Our target was the bacterial addiction module toxin RelE, with this sequence: MSRWRIEFDDRAAKQFRRLGVVDQKRVRSFLDDRVLQSDDPRVLGKSLSGPMAGLWRYRVGDLRIVVRIEHDVLVVYVVAIDDRSRVYR

Our starting binder was an antibody Fv, with these heavy-chain and light-chain variable domains: VH: EVQLVESGGGLVQPGGSLRLSCAASGFTFSSYSMHWVRQAPGKGLEWVAYISTDGSSTSYADSVKGRFTISADTSKNTAYLQMNSLRAEDTAVYYCARKFISRLYGYNALTPGPLDYWGQGTLVTVSS VL: DIQMTQSPSSLSASVGDRVTITCRASQSILYSLAWYQQKPGKAPKLLIYSADDLQSGVPSRFSGSRSGTDFTLTISSLQPEDFATYYCQQYLSFSATFGQGTKVEIK

A model of the two together, with the target as the first chain:
């Protein structure tokens, strides 16, 4: 049983709302069915480097979900969601 | 009109305890997380703690962890800060402030900012 | 913890001047940065959130910008009511951090 929670930054929530319905469903399914069910959400993604060091990203189709993983409080904090060409800007 | 009114500050000896209250009105209390931020005399701002108003999430600064407890009573639209084992360095004006909780399909944005409204503060002095 | 280094610590300026205040984050915080104004004896007031979004009711002479981990608050034409101390705040993590403050004084 997962002990992890998912929380959204306000900007990421706005990005999510602007996605099309299909992409919203894909993102929700990934977060609910994969990330929340994981014993270690890091294994589902890749750590970022350079200016983005300390953050992680997940792939959902053409979308990227950038997160901060807070181990002390067991939270995956979503900080950006966008197409792979825009999310790192 | 939005109001946040802090109370319960005063003079207390080191090792003592004090309970601060933040009474909220003029907005839907359950739509916000409540925060405490303190400011020592002549110094800058230091975030202390937050609580979602349903009590499901709390966070504390390392400097107060284990000594302070934040709570909320939604029936009274009031947040509280129980401060135990007080030290001289806890001397400050304590502000309560709010952050809008953005909801997204059962997810919440529970971060320590941005803080869009602040009370006027209550002074806590810890001195022999 | 994410450290916020604010500069300058104080500055003197005249009404009408362009004023620039900078915060640097010790690591990436993306756009999770707010600016606050505080006058003596008063509570802080939110000016800018998400690095560059103007809070409702705040005059348009205030603006924010981001370049990597460097963040800037600009007051395009300083007014008498703008003499105050300004703070940045990162809110990416659950434990927020404020800059040390910049006091803007009348020359």
């Amino acid at each position: 049983m997962s002990r992890w929670r998912i929380e959204f930054d306000d900007r990421a929530a706005k990005q999510f709302r602007r996605l099309g319905v299909v992409d919203q469903k894909r993102v929700r399914s990934f977060l609910d069915d994969r990330v929340l069910q994981s014993d270690d959400p890091r294994v589902l993604g890749k750590s970022l480097s350079g200016p983005m060091a300390g953050l992680w990203r997940y792939r959902v189709g053409d979308l990227r979900i950038v997160v901060r993983i807070e181990h002390d409080v067991l939270v995956v904090y979503v900080v950006a969601i966008d197409d792979r060409s825009r999310v790192y800007r | 009109e939005v109001q946040l009114v802090e109370s319960g500050g005063g003079l207390v000896q080191p090792g003592g305890s004090l309970r601060l209250s933040c009474a909220a009105s003029g907005f839907t209390f359950s739509s916000y997380s409540m925060h405490w931020v303190r400011q020592a005399p002549g110094k800058g701002l230091e975030w202390v703690a937050y609580i979602s108003t349903d009590g499901s999430s709390t966070s504390y600064a390392d400097s107060v962890k284990g000594r302070f407890t934040i709570s909320a009573d939604t029936s009274k639209n009031t947040a509280y800060l129980q401060m135990n084992s007080l030290r001289a360095e806890d001397t400050a004006v304590y502000y309560c402030a709010r952050k809008f909780i953005s909801r997204l399909y059962g997810y919440n944005a529970l971060t320590p900012g941005p803080l869009d409204y602040w009370g006027q503060g209550t002074l806590v002095t810890v001195s022999s | 913890d994410i450290q916020m280094t604010q500069s300058p610590s104080s500055l003197s300026a005249s009404v009408g001047d362009r004023v620039t205040i900078t915060c640097r984050a010790s690591q990436s915080i993306l756009y999770s940065l707010a600016w606050y104004q505080q006058k003596p004896g008063k509570a802080p007031k939110l000016l800018i959130y998400s690095a560059d979004d103007l809070q409702s009711g705040v005059p348009s002479r205030f603006s924010g910008s981001r370049s990597g981990t460097d963040f800037t608050l600009t007051i395009s034409s300083l007014q008498p009511e703008d003499f105050a101390t300004y703070y940045c705040q990162q809110y990416l993590s659950f434990s927020a951090t404020f800059g040390q403050g910049t006091k803007v004084e009348i020359k």

Let's begin with the site, numbering sequentially along each chain rather than by an antibody convention. Heavy-chain CDR3 lay along the target strand carrying Ile6, Glu7 and Phe8, and reached the helical residues Ala13, Phe16, Arg28, Leu31 and Asp32. The light chain covered a largely hydrophobic target surface including Met52, Leu55, Tyr77 and Val79, with Asp9, Arg11 and Arg68 adding charge.

Every structure and binding outcome here came from a prediction model, and none was measured. A script made each design by substitution in the best sequence so far, which I'll call the template.

## Design 1: heavy-chain 113

We began with heavy-chain Gly113Ser, and predicted binding was reduced. The glycine, in CDR3, had made no lasting contact with the target, and the serine variant could not be placed reliably, so contacts offered no explanation. Glycine allows backbone angles that other residues find costly, and the loop may have needed that freedom. The starting sequence remained the template.

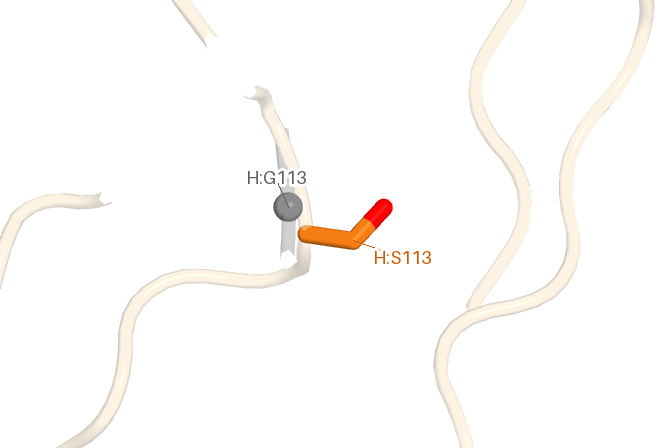
Heavy-chain Gly113Ser, with the old side chain gray and the new one orange; target residues, blue in these close-ups, are here too distant to be drawn. These views use one predicted model apiece and draw its polar contacts as dashes; the discussion ignores those that don't recur across predictions.

## Design 2: heavy-chain 99 and light-chain 94

Heavy-chain Lys99Phe + light-chain Phe94Tyr ranked worse than the template. The lysine had formed a salt bridge with target Asp10, while the light-chain phenylalanine had rested against target Glu70, Val73 and Val75. No dependable binding arrangement emerged for the variant. Losing a charge pair could have hurt, as could putting a hydroxyl near valines, but the two could not be separated.

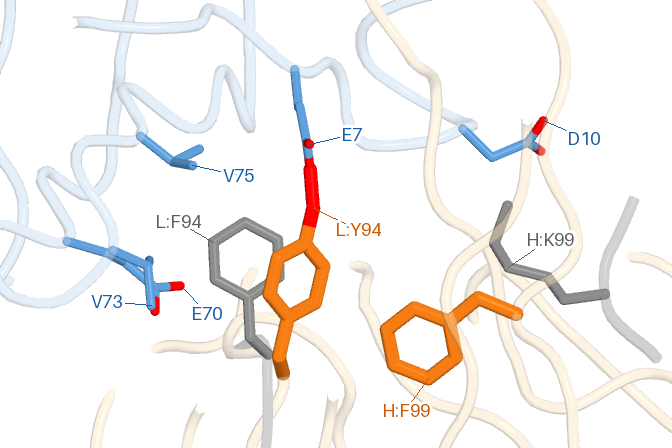
Heavy-chain Lys99Phe + light-chain Phe94Tyr, with target Glu7, Asp10, Glu70, Val73 and Val75.

## Design 3: light-chain 30, 32 and 92

With light-chain Leu30Met + Ser32Met + Leu92Val, predicted binding was essentially unchanged. In light-chain CDR1, Met30 covered target Met52, Leu55 and Val79 just as leucine had, and Met32 traded a hydrogen bond to target Asp9 for packing against Asp9, Tyr77 and Val79. In light-chain CDR3, the shorter Val92 kept target Arg68 and Tyr77 but lost Val79. Gains and losses perhaps cancelled, and the template stayed.

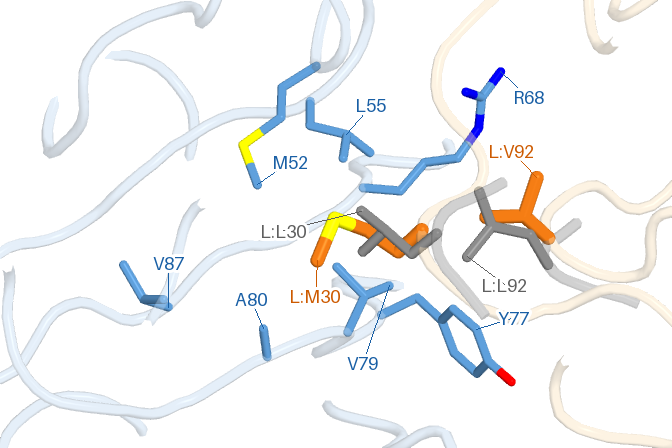
Light-chain Leu30Met + Leu92Val, with target residues including Met52, Leu55, Arg68, Tyr77 and Val79.

## Design 4: heavy-chain 102 and light-chain 32

Heavy-chain Ser102Tyr + light-chain Ser32Ile was predicted to bind more tightly, and became the template. The heavy-chain serine had only grazed target Asp10 and Ala13, and the tyrosine merely brushed Arg17. The isoleucine replaced the hydrogen bond to target Asp9 with packing against Asp9 and Val79. Elsewhere, light-chain Tyr31 gained a hydrogen bond to the backbone of target Val79, and light-chain Asp53 a salt bridge with target Arg11. The light chain may have seated better, though neither substitution was tested alone.

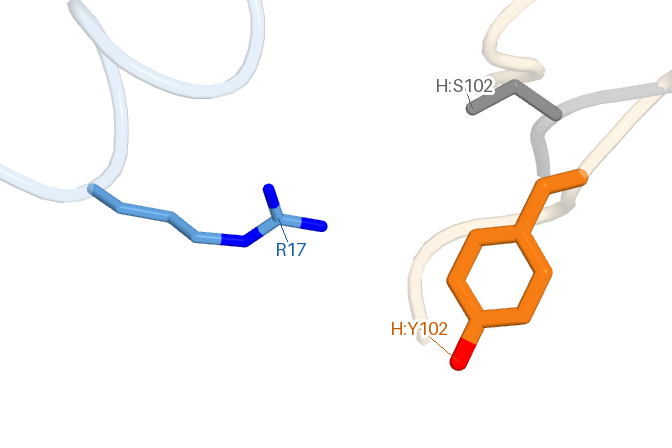
Heavy-chain Ser102Tyr near target Arg17, with the old binder laid onto the new pose.

## Design 5: heavy-chain 104

Next came heavy-chain Leu104Phe, and the modelled interaction got stronger. In the template, this CDR3 leucine had packed only against target Phe8, whereas phenylalanine reached Phe8, Ala13 and Phe16. A broad, flat ring plausibly filled this aromatic, nonpolar patch more completely. Here the credit belonged to a single substitution, and it was carried forward.

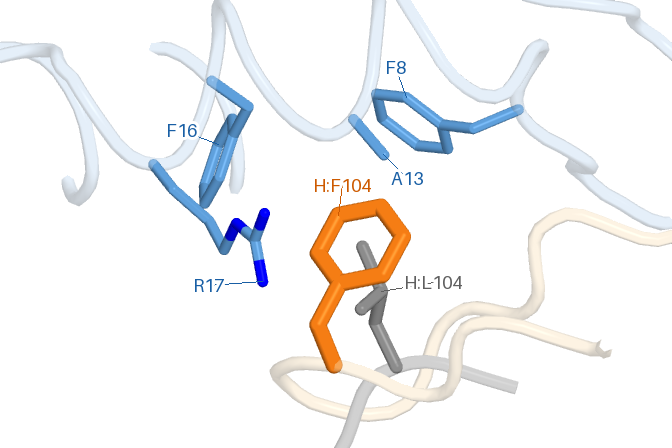
Heavy-chain Leu104Phe, with target Phe8, Ala13, Phe16 and Arg17.

## Design 6: heavy-chain 112, light-chain 32 and 92

Heavy-chain Pro112Gly + light-chain Ile32Val + light-chain Leu92Ile outperformed the template in silico, and all three were kept. Neither proline nor glycine made steady contact with the target. Light-chain Val32 retained target Val79 but let go of Asp9. At light-chain 92, leucine had by then been packing against target Arg68 alone, and isoleucine added Tyr77 and Val79. Side chains branched near the backbone may have fitted this strand surface well, although a more flexible heavy-chain loop could also have contributed.

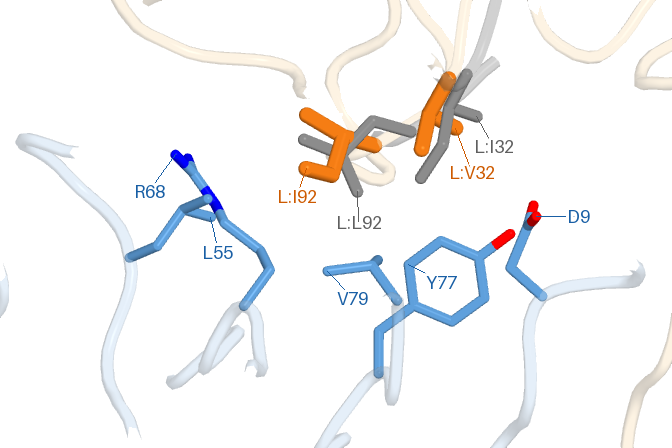
Light-chain Ile32Val + Leu92Ile, with target Asp9, Leu55, Arg68, Tyr77 and Val79.

## Design 7: heavy-chain 105 and 108, light-chain 91

Heavy-chain Tyr105Trp + heavy-chain Asn108Ser + light-chain Tyr91Pro ranked far worse than the template. Tryptophan kept the contact with target Arg28 but lost Phe16. Asparagine had lain against target Glu7, while serine only skimmed Asp32 and Leu36, suggesting that this part of the loop had left the strand. The light-chain tyrosine had lightly touched target Asp9 and Tyr77; proline made no stable contact and might have distorted its own loop. Any of these could have mattered.

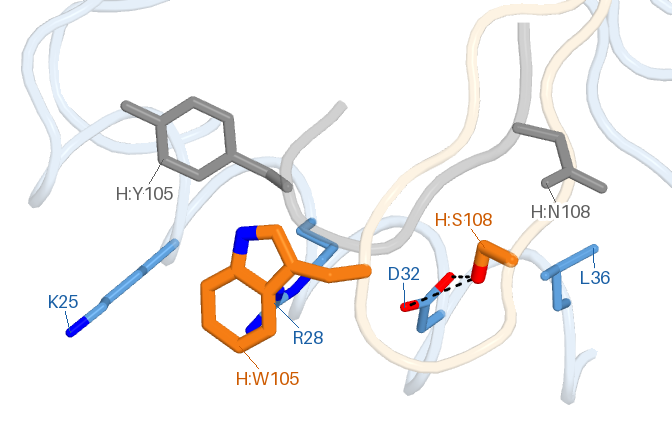
Heavy-chain Tyr105Trp + Asn108Ser, with target Lys25, Arg28, Asp32 and Leu36, and the old binder laid onto the new pose.

## Design 8: light-chain 93

Light-chain Ser93Tyr was predicted to bind more weakly than the template. This CDR3 serine had scarcely reached target Arg68 and Glu70, while tyrosine packed against both and hydrogen-bonded to Arg68. The contacts did not explain the result. Remember, though, that covering charged groups means stripping away their water, so an added contact need not pay for itself.

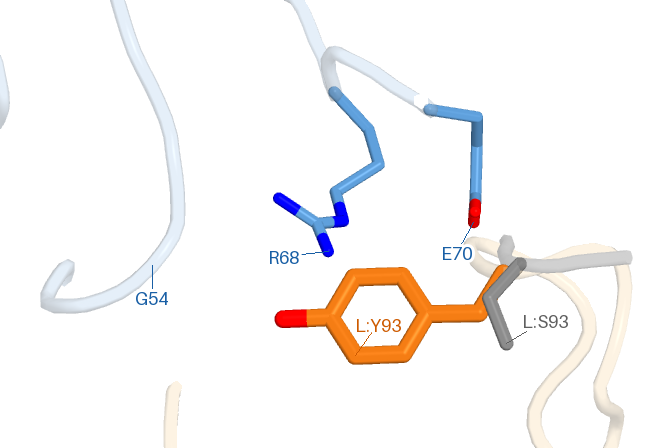
Light-chain Ser93Tyr, with target Gly54, Arg68 and Glu70.

## Design 9: light-chain 92

With light-chain Ile92Trp, predicted binding was greatly reduced. Isoleucine had sat against target Arg68, Tyr77 and Val79, and with tryptophan the model found no convincing placement for the binder. Since leucine, valine and isoleucine had all been accommodated here, the likely reading was that the double ring was too bulky.

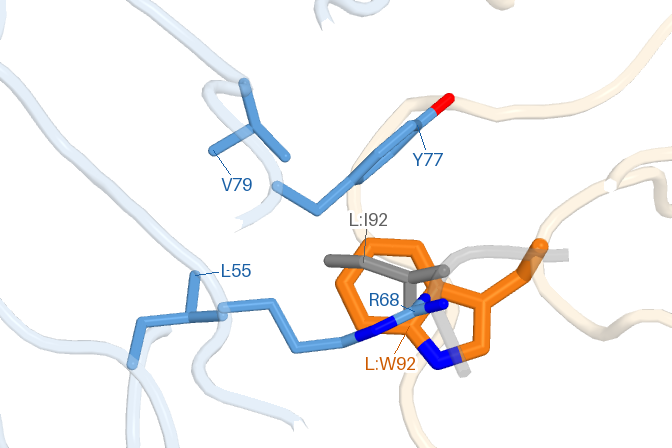
Light-chain Ile92Trp, with target Leu55, Arg68, Tyr77 and Val79.

## Design 10: heavy-chain 110, light-chain 93 and 94

Heavy-chain Leu110Ile + light-chain Ser93Arg + light-chain Phe94Leu underperformed the template in silico by a wide margin. Beforehand, the leucine had made glancing contact with target Phe8, Asp9 and Asp10, the serine had grazed Arg68 and Glu70, and the phenylalanine had covered Val73 and Val75. The new complex was too uncertain to interpret. An arginine near target Arg68, or the loss of the aromatic ring, was a possible but unproven cause.

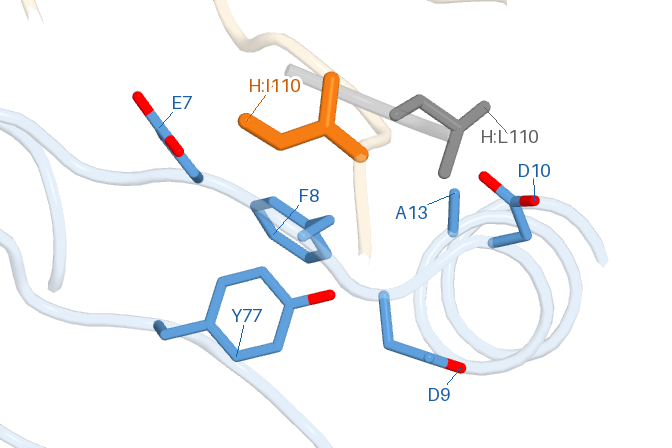
Heavy-chain Leu110Ile, with target Glu7, Phe8, Asp9, Asp10, Ala13 and Tyr77.

## Design 11: heavy-chain 50

With heavy-chain Tyr50Leu, predicted binding was improved, giving us a new template. This CDR2 tyrosine had just brushed target Arg5 and Glu7, and leucine made no persistent contact at all. The gains appeared in heavy-chain CDR3: Leu110 packed against target Glu7, and Thr111 hydrogen-bonded to that glutamate through both backbone and side chain. Some light-chain packing against target Met52 and Tyr77 was lost. Removing the ring may have given the heavy-chain loop room to settle against the strand.

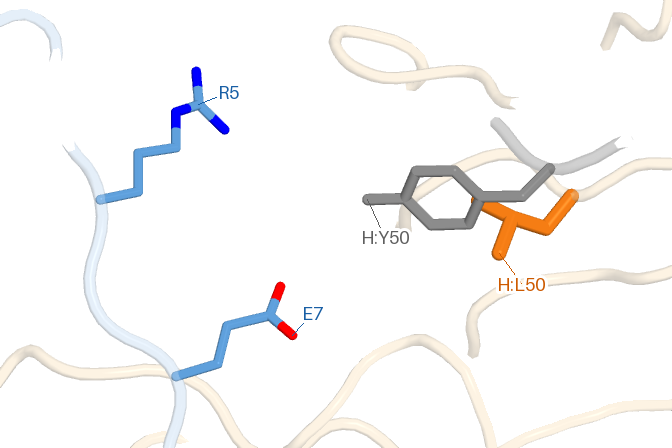
Heavy-chain Tyr50Leu, with target Arg5 and Glu7.

## Design 12: heavy-chain 50, 103 and 113

After heavy-chain Leu50Tyr + Arg103Glu + Gly113Ser, the modelled interaction got much weaker. None of these positions held a steady target contact, before or after. Yet heavy-chain Leu110 lost its packing against target Glu7 and Asp9, and heavy-chain Thr111 its backbone hydrogen bond to target Glu7. That fitted an undoing of the previous gain, though the charge reversal and the loss of glycine might have added to the cost.

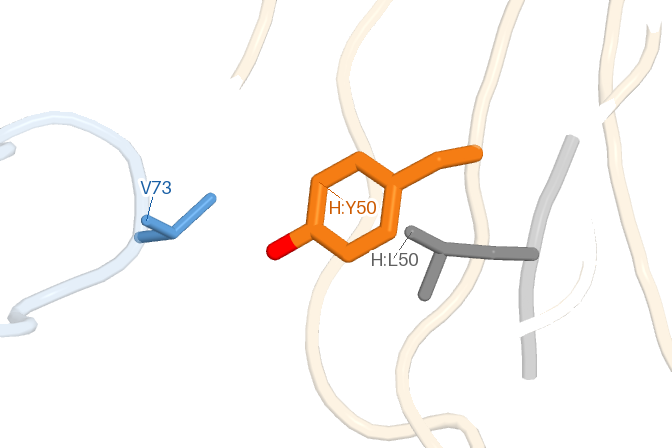
Heavy-chain Leu50Tyr, with target Val73.

## Design 13: heavy-chain 107, light-chain 30 and 91

Heavy-chain Tyr107Ser + light-chain Leu30Ile + light-chain Tyr91Phe was predicted to bind far more weakly than the template. Heavy-chain Tyr107 had nestled against target Ile6, Phe8 and Leu31 while hydrogen-bonding to Asp32. Serine instead touched target Ile6 and Glu7 and bonded to the Ile6 backbone. Heavy-chain Asn108 and Leu110 both lost their backbone pairing with target Phe8.

The new isoleucine broadened contact from target Val79 to include Met52, Leu55 and Val66, and the phenylalanine stayed marginal. The missing heavy-chain ring was the likeliest cause, though it was not isolated.

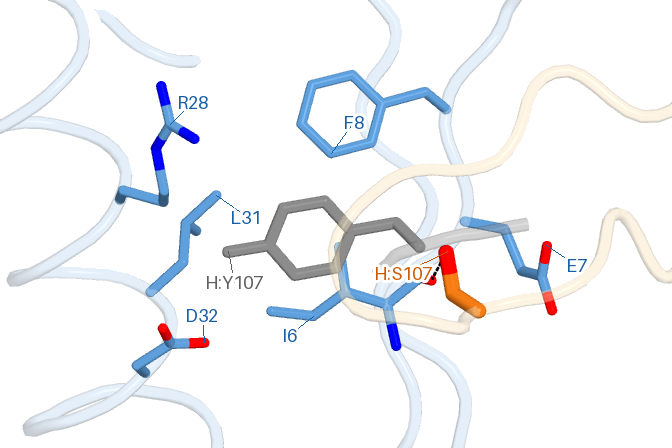
Heavy-chain Tyr107Ser, with target Ile6, Glu7, Phe8, Arg28, Leu31 and Asp32.

## Design 14: heavy-chain 102 and 107, light-chain 50

Heavy-chain Tyr102Glu + heavy-chain Tyr107Asn + light-chain Ser50Arg ranked much worse than the template. Glutamate exchanged a hydrogen bond to target Asp10 for a salt bridge with Arg17. Arginine, in light-chain CDR2, replaced a backbone hydrogen bond to target Arg11 with a salt bridge to Asp10. Asparagine kept none of the tyrosine's contacts, the binder shifted, and heavy-chain Asn108 again lost its pairing with target Phe8. New charge pairs apparently could not make up for that disruption.

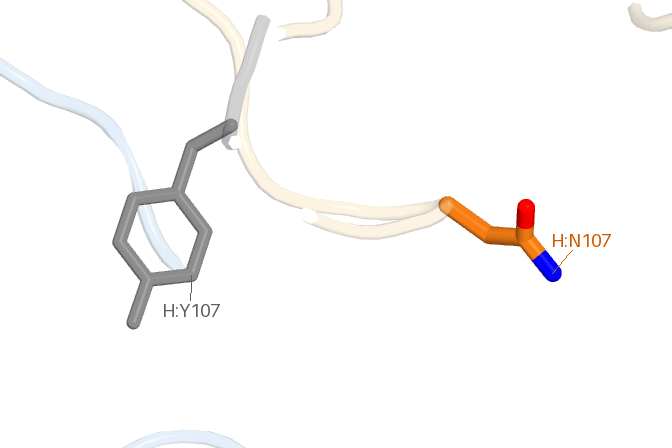
Heavy-chain Tyr107Asn, with the old binder laid onto the new pose and no target residue near enough to be drawn.

## Design 15: heavy-chain 52 and 113

Heavy-chain Ser52Arg + Gly113Ser underperformed the template in silico. Neither original residue had engaged the target steadily, nor did the new serine. The arginine, in CDR2, formed a salt bridge with target Glu7, but heavy-chain Thr111 lost its backbone hydrogen bond to that residue, and heavy-chain Leu110 its packing against target Phe8 and Asp9. Arginine may have competed for the glutamate, but Gly113Ser had already ranked worse alone and could have been responsible.

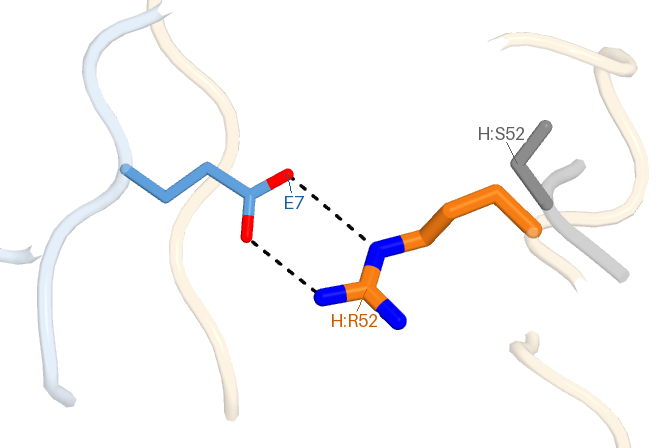
Heavy-chain Ser52Arg, with target Glu7.

## What the predictions favored

The best overall was design 11, which ranked far better than the start and had a confidently predicted interface. It carried heavy-chain Tyr50Leu + Ser102Tyr + Leu104Phe + Pro112Gly and light-chain Ser32Val + Leu92Ile.

Its sequence was: VH: EVQLVESGGGLVQPGGSLRLSCAASGFTFSSYSMHWVRQAPGKGLEWVALISTDGSSTSYADSVKGRFTISADTSKNTAYLQMNSLRAEDTAVYYCARKFIYRFYGYNALTGGPLDYWGQGTLVTVSS VL: DIQMTQSPSSLSASVGDRVTITCRASQSILYVLAWYQQKPGKAPKLLIYSADDLQSGVPSRFSGSRSGTDFTLTISSLQPEDFATYYCQQYISFSATFGQGTKVEIK

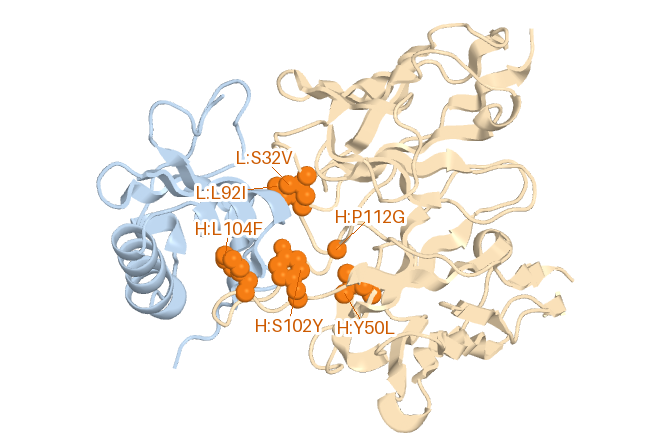
The whole final complex, with the target pale blue, the binder pale orange and side chains that differ from the start as orange spheres.

So what did RelE want from a binder? The predictions favored an aromatic heavy-chain CDR3: Phe104 against target Phe8, Ala13 and Phe16, Tyr105 against target Phe16 and Arg28, and Tyr107 combining hydrophobic packing with a hydrogen bond to target Asp32. They favored keeping that loop along the strand, with heavy-chain Asn108 and Leu110 pairing with the backbone of target Phe8, and heavy-chain Thr111 bonding to target Glu7. Heavy-chain Leu50 and Gly113 seemed to help indirectly.

On the light chain, they favored compact, branched side chains at 32 and 92 over target Val79, and the best design retained Ser93, Phe94 and the aspartates at 52 and 53 that paired with target Arg11. They disfavored large rings at light-chain 92 and 93, serine at heavy-chain 113, and combinations that removed heavy-chain Tyr107 or loosened the hold on the target strand, even when new salt bridges came in exchange.